# Side-chain swaps in a minibinder against an HCP-like protein

The target is an HCP-like protein from *Diversispora epigaea*.

Target sequence: MKTAEGENGNKQYNLGNCYWNVIRTTRDEKKVFQWHLKLAEGGDSNEQFNLGCCYENGIGTTKDEEKAFQRYLKSAEGGNSNGQNNLGNCYLNGIGTTNNEEKAFKWYLKSAEGGNRIGQYVLRNCYKNGIGTPKDEVKAFQWYLKSAEVENSNGQFNLGFCYENGSKKNVNN

Starting binder: MEKKRFSELDSEEKSIYSEHYEKFKRKDSEYYNSEEGTEEHEKKYREFFFARNIFITWLKIIF

A model of the two together, with the target as the first chain:
Amino acid sequence: MKTAEGENGNKQYNLGNCYWNVIRTTRDEKKVFQWHLKLAEGGDSNEQFNLGCCYENGIGTTKDEEKAFQRYLKSAEGGNSNGQNNLGNCYLNGIGTTNNEEKAFKWYLKSAEGGNRIGQYVLRNCYKNGIGTPKDEVKAFQWYLKSAEVENSNGQFNLGFCYENGSKKNVNN
Amino acid sequence: MEKKRFSELDSEEKSIYSEHYEKFKRKDSEYYNSEEGTEEHEKKYREFFFARNIFITWLKIIF
């Protein structure tokens, strides 16, 4: 029987392994689900996002893409930028709804405008690849700059290093 | 699904990864160190779970 370790014993730090390890950190998943279900009844957009993740990933409940979509929709309409991003992912990939790149783009835009770095990254890629919007390298670059501004909130000028040297400039490189 | 390595991420992708990984780890520690049976413990758990879900979202996007 094959395992990731048996097949690729020296590939322990790929991103797939990180995803698996993070998923396995949740204990007592059924209680976790019931907790978030009750908390979401109060309308909290963060808890709606959490509940959507439970349905999408089968955390303490049977995986249910339609319910995940509805919870992300509630979160997104409540102004939660992570909910807006995940709702965009639902439209892009047909998760619990019909695939719709134009709606995906519109929700990614709301997320990015709210300052969400993941949303800004995804929106940049939408412009670069023409996903739900005409291809536009200038807007892609503009959103890349905005993402760098958010990252630089702790006073570093990482963008300046990128322009000036075009090299691997960061805290340690 | 493709097995993308951390070394294959560009500077921006690594920066987003580090931001959310460190937040996830910090919230995990705060939850672990909070006193069981208090409202603070419950609040810290919710913050941890929120940070975890955001980090999982990021991982799904990049591989």

All structures and binding effects described here are computed predictions, and none has been measured.

## Glu12Leu and Lys14Arg

With Glu12Leu and Lys14Arg in the binder's first helix, predicted affinity rises. Glu12 forms a salt bridge with target Arg124, hydrogen-bonds to Ser147 and touches Tyr144. Leucine gives up the polar bonds and nestles among target Tyr121, Tyr144, Ser147 and Ala148. Position 14 has no lasting contact either way, so hydrophobic burial at 12 is a plausible cause, though it is not isolated. Both swaps enter the running best.

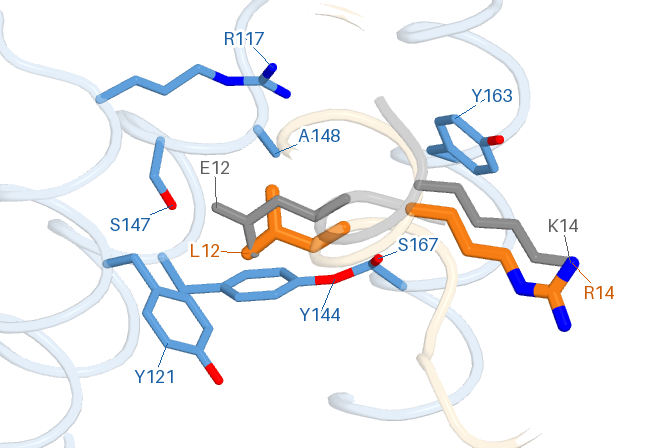
Glu12Leu and Lys14Arg near target Tyr121, Tyr144, Ser147 and Ala148, with old side chains gray, new ones orange and target residues blue. Each close-up shows one of several predicted models, with close polar atoms joined by dashes; a bond that most other predictions lack is treated as absent in the text.

## Phe49Tyr and Ile61Leu

The variant carrying Phe49Tyr and Ile61Leu, both in the second helix, underperforms in silico and is dropped. Phe49 fits against target Val32, His36, Asn50 and Cys54, whereas tyrosine keeps only Val32. Leu61 retains target Val122 and adds Tyr121, and the binder shifts. The extra hydroxyl may fit poorly, but either swap could be responsible.

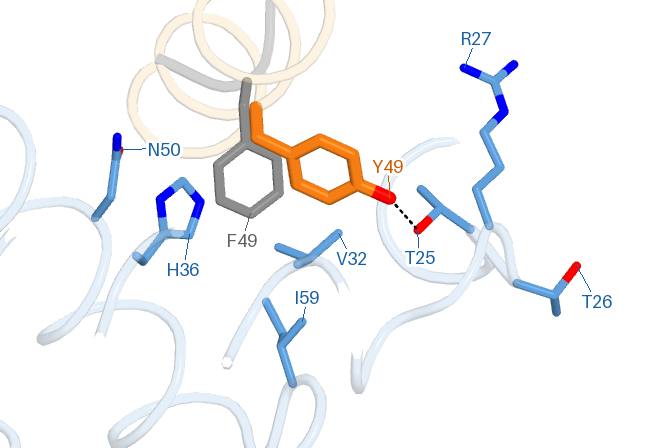
Phe49Tyr beside target Val32, His36 and Asn50.

## Glu36Pro

Glu36Pro leaves predicted binding essentially unchanged. Neither residue engages the target from this binder loop, which appears to tolerate proline's restricted backbone. The running best stays as it is.

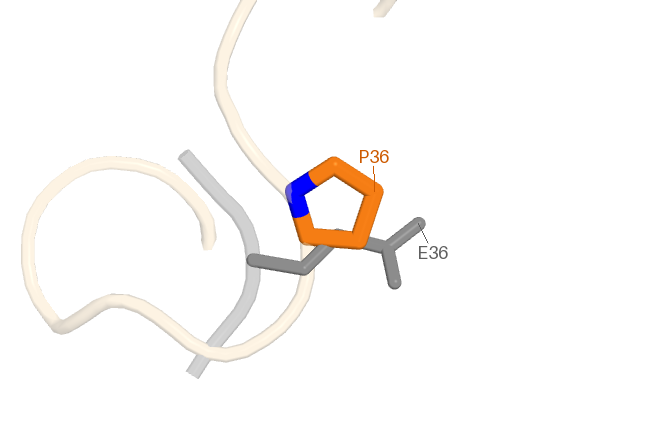
Glu36Pro, with no target residue near enough to be drawn.

## Phe50Ile

Swapping Phe50Ile into the second helix makes little difference to predicted affinity. Phenylalanine lies against target Asn46 and Phe49, while the smaller isoleucine reaches only Asn46 in a shifted pose. The aromatic contact seems dispensable, but the swap is not kept.

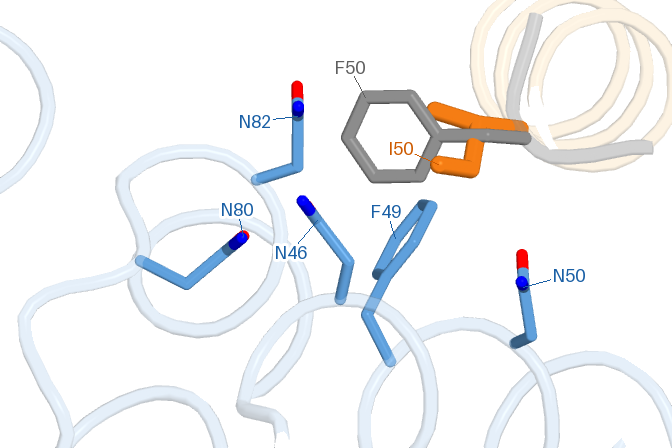
Phe50Ile near target Asn46, Phe49 and Asn50.

## Lys60Ser

Lys60Ser, late in the second helix, is about neutral in the calculation and is not adopted. Lysine's salt bridge to target Glu56 and hydrogen bond to Asn57 give way to a serine contact with target Tyr19, and the binder moves. Such polar bonds may bring little net benefit because water competes for the same groups.

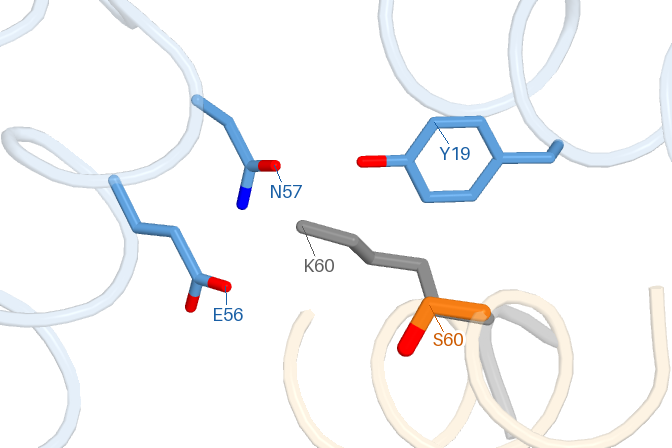
Lys60Ser with target Tyr19, Glu56 and Asn57.

## Phe49His and Phe63Trp

After Phe49His and Phe63Trp, predicted binding is about the same, and neither is retained. His49 holds target Val32 but loses His36, Asn50 and Cys54. At the binder's C-terminus, the larger Trp63 adds target Tyr19 to Leu15 and Gly16, while binder Tyr45 picks up target Lys31. Gains may offset losses, or both swaps may matter little.

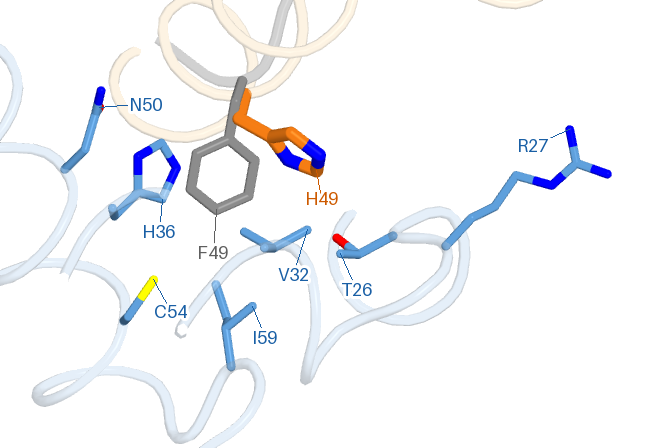
Phe49His among target Val32, His36, Asn50 and Cys54.

## Glu13Met and Arg14Leu

The first-helix pair Glu13Met and Arg14Leu is strongly disfavored by the calculation and is discarded. Methionine still touches target Tyr121 but loses glutamate's hydrogen bond to it, position 14 stays out of contact, and the pose changes. The missing bond may matter, as may replacing charged residues with greasy ones on the helix surface.

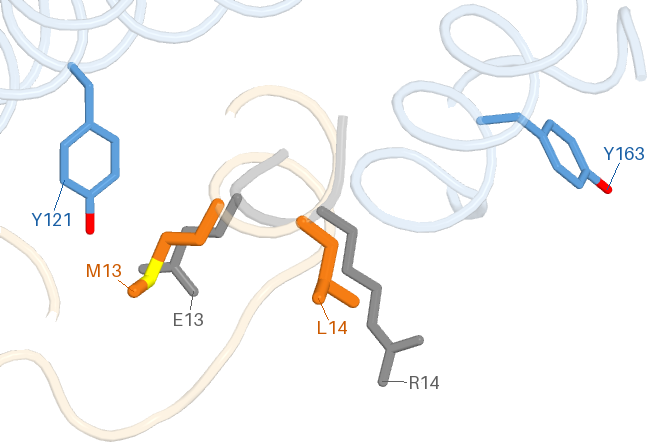
Glu13Met and Arg14Leu with target Tyr121 and Tyr163.

## Phe49Leu and Ile54Ser

When Phe49Leu and Ile54Ser are combined, predicted affinity falls. Leu49 keeps target Val32 and His36 but loses Asn50 and Cys54. Ile54 rests on target Phe49 and Asn82, which serine only grazes. The binder repositions and gains contacts with target Phe157 and Cys162, apparently too little to repay thinner packing along the second helix. The running best stands.

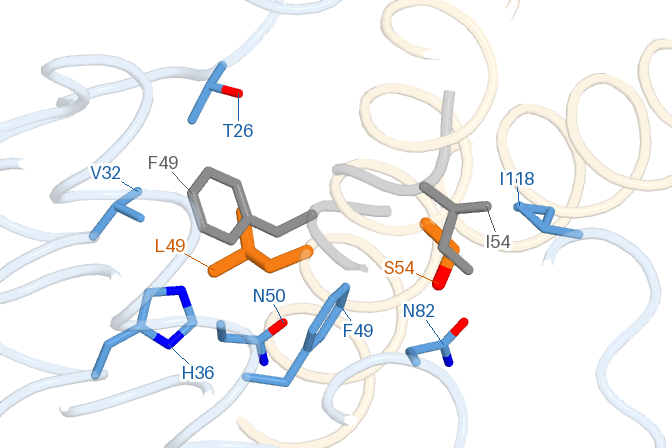
Phe49Leu and Ile54Ser near target Val32, His36, Phe49 and Asn82.

## Glu22Asp and Arg52Lys

Glu22Asp with Arg52Lys performs on a par with the running best in silico and is left out. Position 22, in the first helix, has no stable target partner. Arg52 hydrogen-bonds to target Thr25 and Thr26 and to the backbone of Val22 and Ile23. Lysine loses the backbone bonds but keeps the threonine bonds and touches Val22, which seems sufficient.

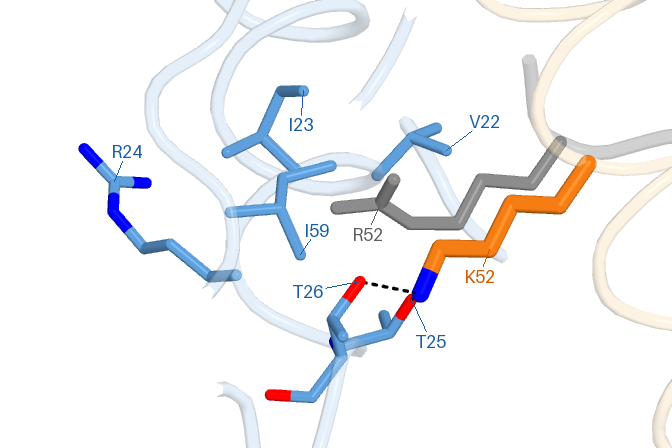
Arg52Lys beside target Val22, Ile23, Thr25 and Thr26.

## Ile56Leu and Thr57Ile

The adjacent second-helix swaps Ile56Leu and Thr57Ile are expected to hurt binding, so neither is kept. Leu56 adds target Ile23 to Tyr19 and Val22. Ile57 touches target Phe49 and Asn86 but lacks threonine's hydrogen bond to Asn86. Leaving that amide against a nonpolar group could explain the loss, despite a new salt bridge from binder Asp28 to target Arg27, although the swaps are not tested separately.

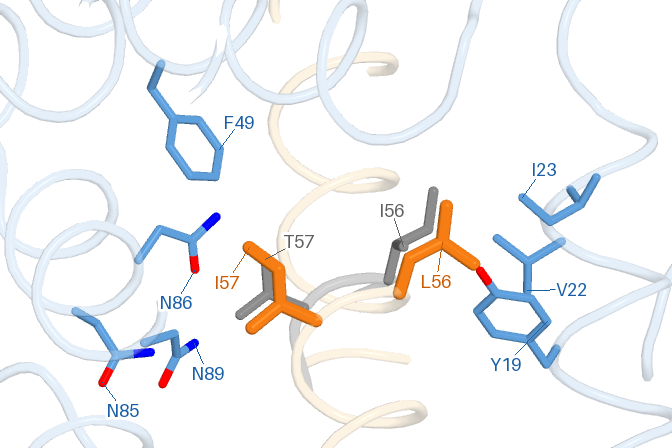
Ile56Leu and Thr57Ile with target Tyr19, Val22, Phe49 and Asn86.

## Glu2Arg and Phe6Leu

Glu2Arg and Phe6Leu, in the binder's N-terminal loop, have no clear effect on predicted affinity. Position 2 makes no persistent contact, and Leu6 loses only phenylalanine's glancing touch on target Tyr13. The pose moves, but these side chains appear to contribute little. The running best is unchanged.

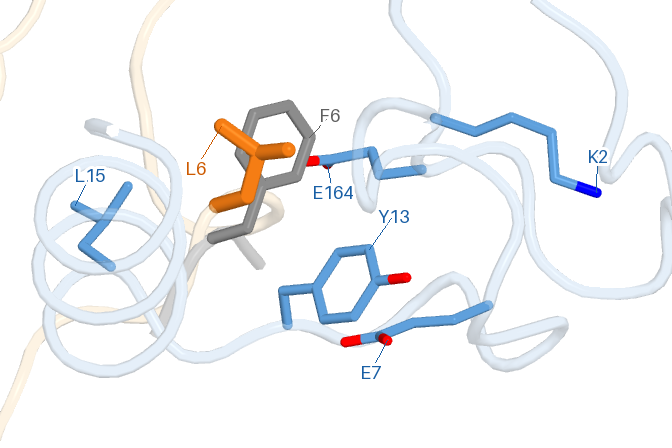
Phe6Leu near target Tyr13 and Leu15.

## Phe24Met and Lys60Pro

With Phe24Met and Lys60Pro, predicted binding is sharply reduced, and the variant is dropped. Met24 sits more fully against target Val22, but Pro60 loses the bonds to target Glu56 and Asn57. The binder shifts, gaining contacts with target Arg27 while its Trp58 leaves target Tyr121. Serine at 60 sheds the same bonds harmlessly, so proline's distortion of the helix is the likelier cause.

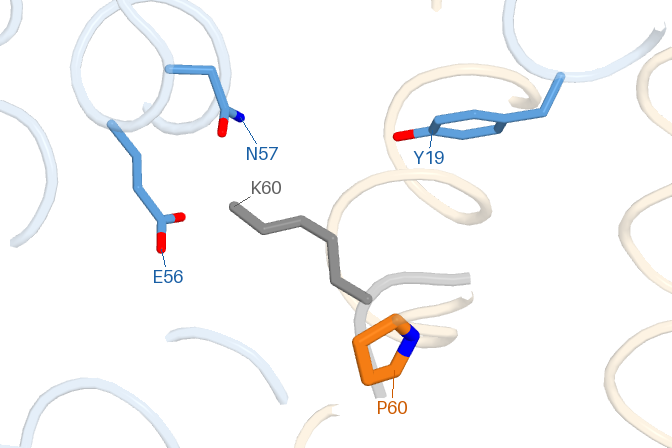
Lys60Pro with target Tyr19, Glu56 and Asn57.

## Leu9Ile and Ser11Pro

Leu9Ile plus Ser11Pro is disfavored by the calculation and goes no further. Binder loop residue 9 loses a faint contact with target Leu15, and position 11, early in the first helix, has no steady partner either way. These contacts hardly explain the result; altered backbone geometry may underlie the accompanying change in pose.

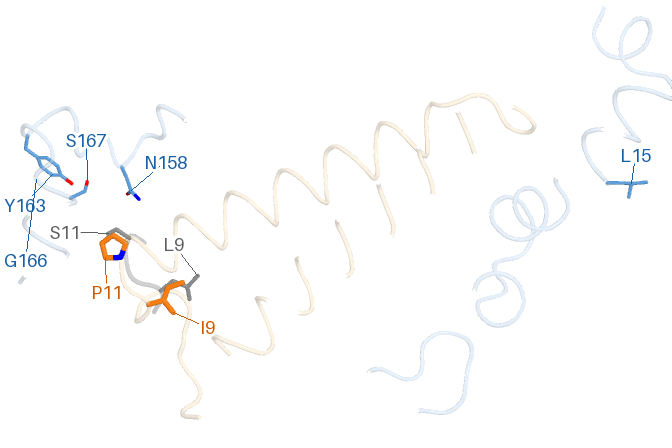
Leu9Ile and Ser11Pro near target Leu15, Asn158 and Tyr163.

## Ser7Glu and Ser11Asp

Adding negative charge through Ser7Glu and Ser11Asp leaves predicted affinity about level. Neither serine, around the start of the first helix, holds the target. Glu7 merely brushes target Lys11, and Asp11 brushes target Glu164, probably too lightly to matter. Neither swap is carried forward.

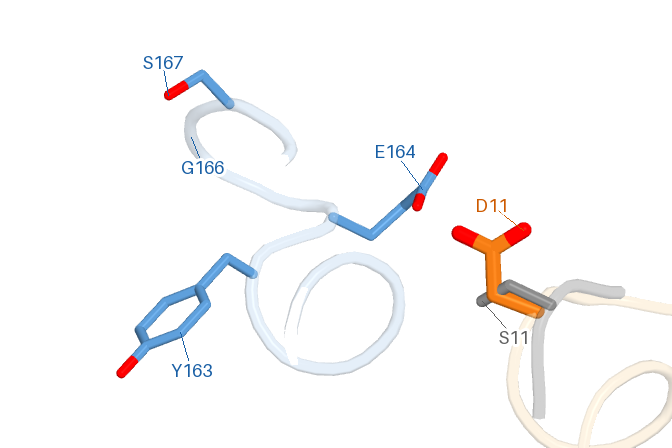
Ser11Asp beside target Tyr163, Glu164 and Ser167.

## Phe50Tyr

The Phe50Tyr variant outperforms the running best in silico and replaces it. The ring still lies against target Asn46 and Phe49, and its new hydroxyl hydrogen-bonds to target Asn80 and Asn82. This lone swap probably helps by satisfying nearby amides without sacrificing packing.

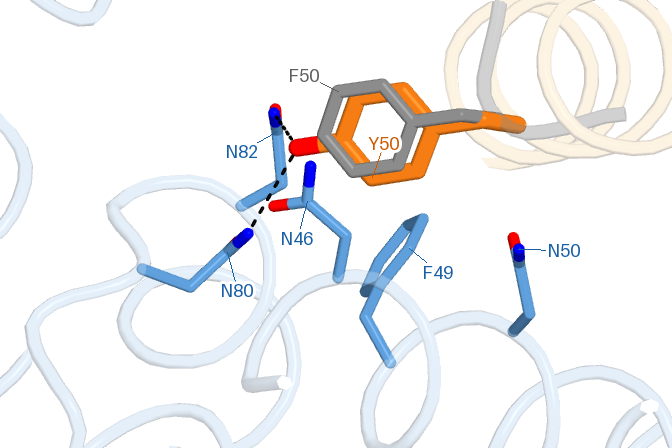
Phe50Tyr among target Asn46, Phe49, Asn80 and Asn82.

## Phe6His and Phe24Tyr

Together, Phe6His and Phe24Tyr are expected neither to help nor to hurt, and are not adopted. In the current model, binder Phe6 touches target Leu15, a contact histidine loses as the pose shifts. Tyr24 meets target Val22 as phenylalanine does, with no new bond from its hydroxyl.

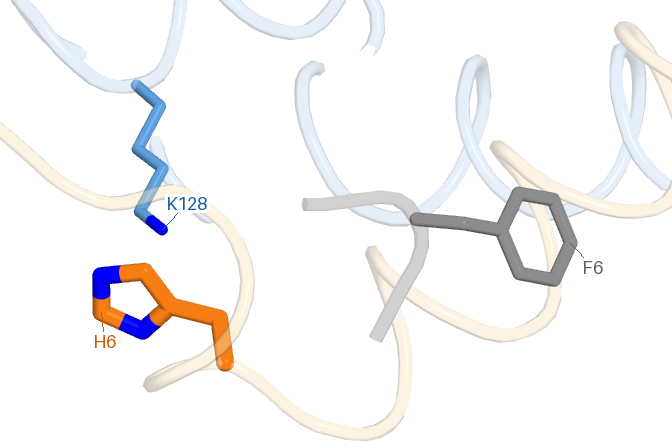
Phe6His with target Lys128, the old binder overlaid on the new pose.

## Glu36Pro and Tyr45His

With Glu36Pro and Tyr45His, predicted binding is improved, and both join the running best. Pro36 stays clear of the target. His45, in the second helix, keeps tyrosine's contacts with target Val32 and Trp35 and adds His36, while binder Arg52 settles against target Ile23. Since Glu36Pro alone is neutral in an earlier background, a better fit of the smaller ring is the likely explanation, though a joint effect remains possible.

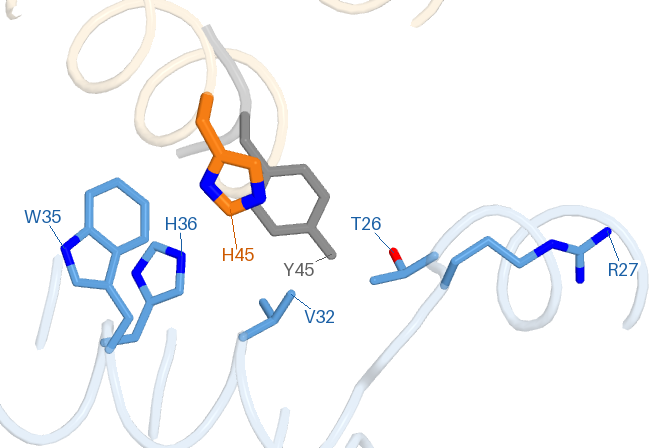
Tyr45His beside target Val32, Trp35 and His36.

## His41Asn and Arg46His

His41Asn and Arg46His, in the second helix, lower predicted affinity and are set aside. Position 41 remains off the interface. Arginine's long side chain lies along target Trp35 and Leu39, whereas His46 instead touches and hydrogen-bonds to target Glu47. That bond may not make up for the lost nonpolar contact.

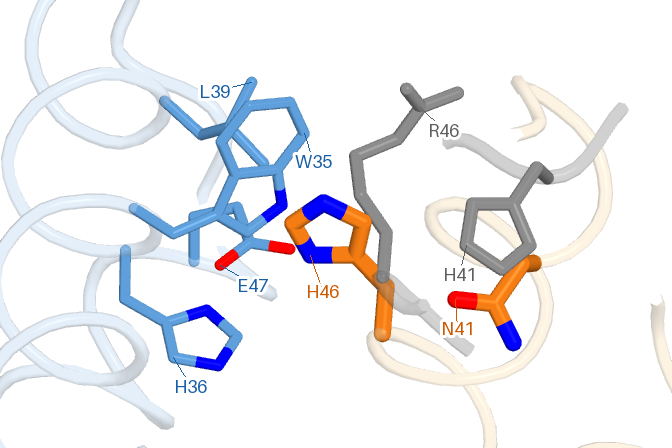
His41Asn and Arg46His with target Trp35, Leu39 and Glu47.

## Trp58Phe

Trp58Phe roughly ties the running best in the calculation and is not kept. Both rings reach target Ile118 and Tyr121 from the second helix, suggesting that the smaller aromatic suffices. New contacts from binder Leu9 to target Leu15 and binder Ile62 to target Tyr121 bring no evident benefit.

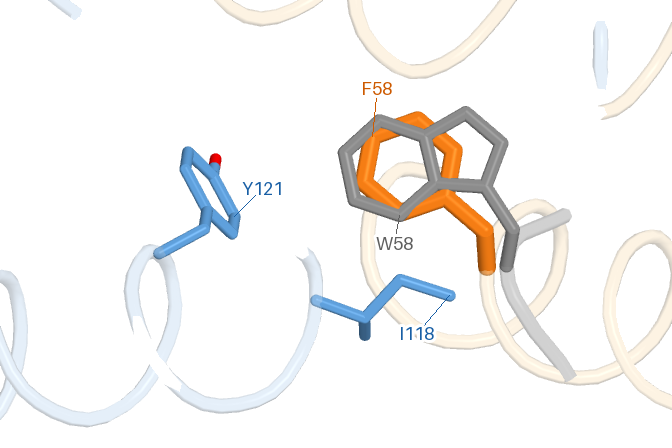
Trp58Phe against target Ile118 and Tyr121.

## The resulting design and the target's preferences

The best design overall carries Glu12Leu, Lys14Arg, Glu36Pro, Tyr45His and Phe50Tyr. It far outperforms the starting binder in silico, and its interface is modelled with confidence.

Final binder: MEKKRFSELDSLERSIYSEHYEKFKRKDSEYYNSEPGTEEHEKKHREFFYARNIFITWLKIIF

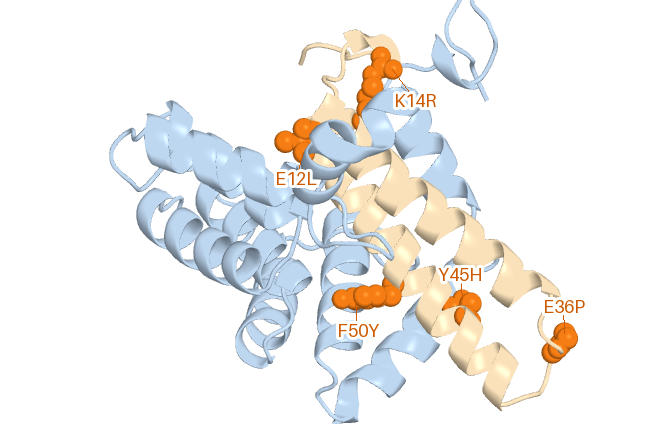
The whole final complex, with the target pale blue, the binder pale orange and side chains that differ from the start as orange spheres.

The binder's second helix carries most of the modelled interface. The predictions favor tyrosine at 50, bonding to target Asn80 and Asn82, and probably histidine at 45, beside target Val32, Trp35 and His36. Paired swaps suggest keeping a long Arg46, a well-packed Phe49, a hydrophobic Ile54 and a hydrogen-bonding Thr57. Position 52 accepts arginine or lysine, 58 tryptophan or phenylalanine, and 60 lysine or serine.

On the first helix, the predictions favor designs with leucine at 12 against target Tyr144, a glutamate at 13 that bonds to target Tyr121, and a charged residue at 14. They disfavor variants that trade the hydrogen bonds at 13 or 57 for nonpolar contact, shrink 49 and 54 together, or place proline at helical positions 11 or 60, although each of these warnings rests on a paired swap.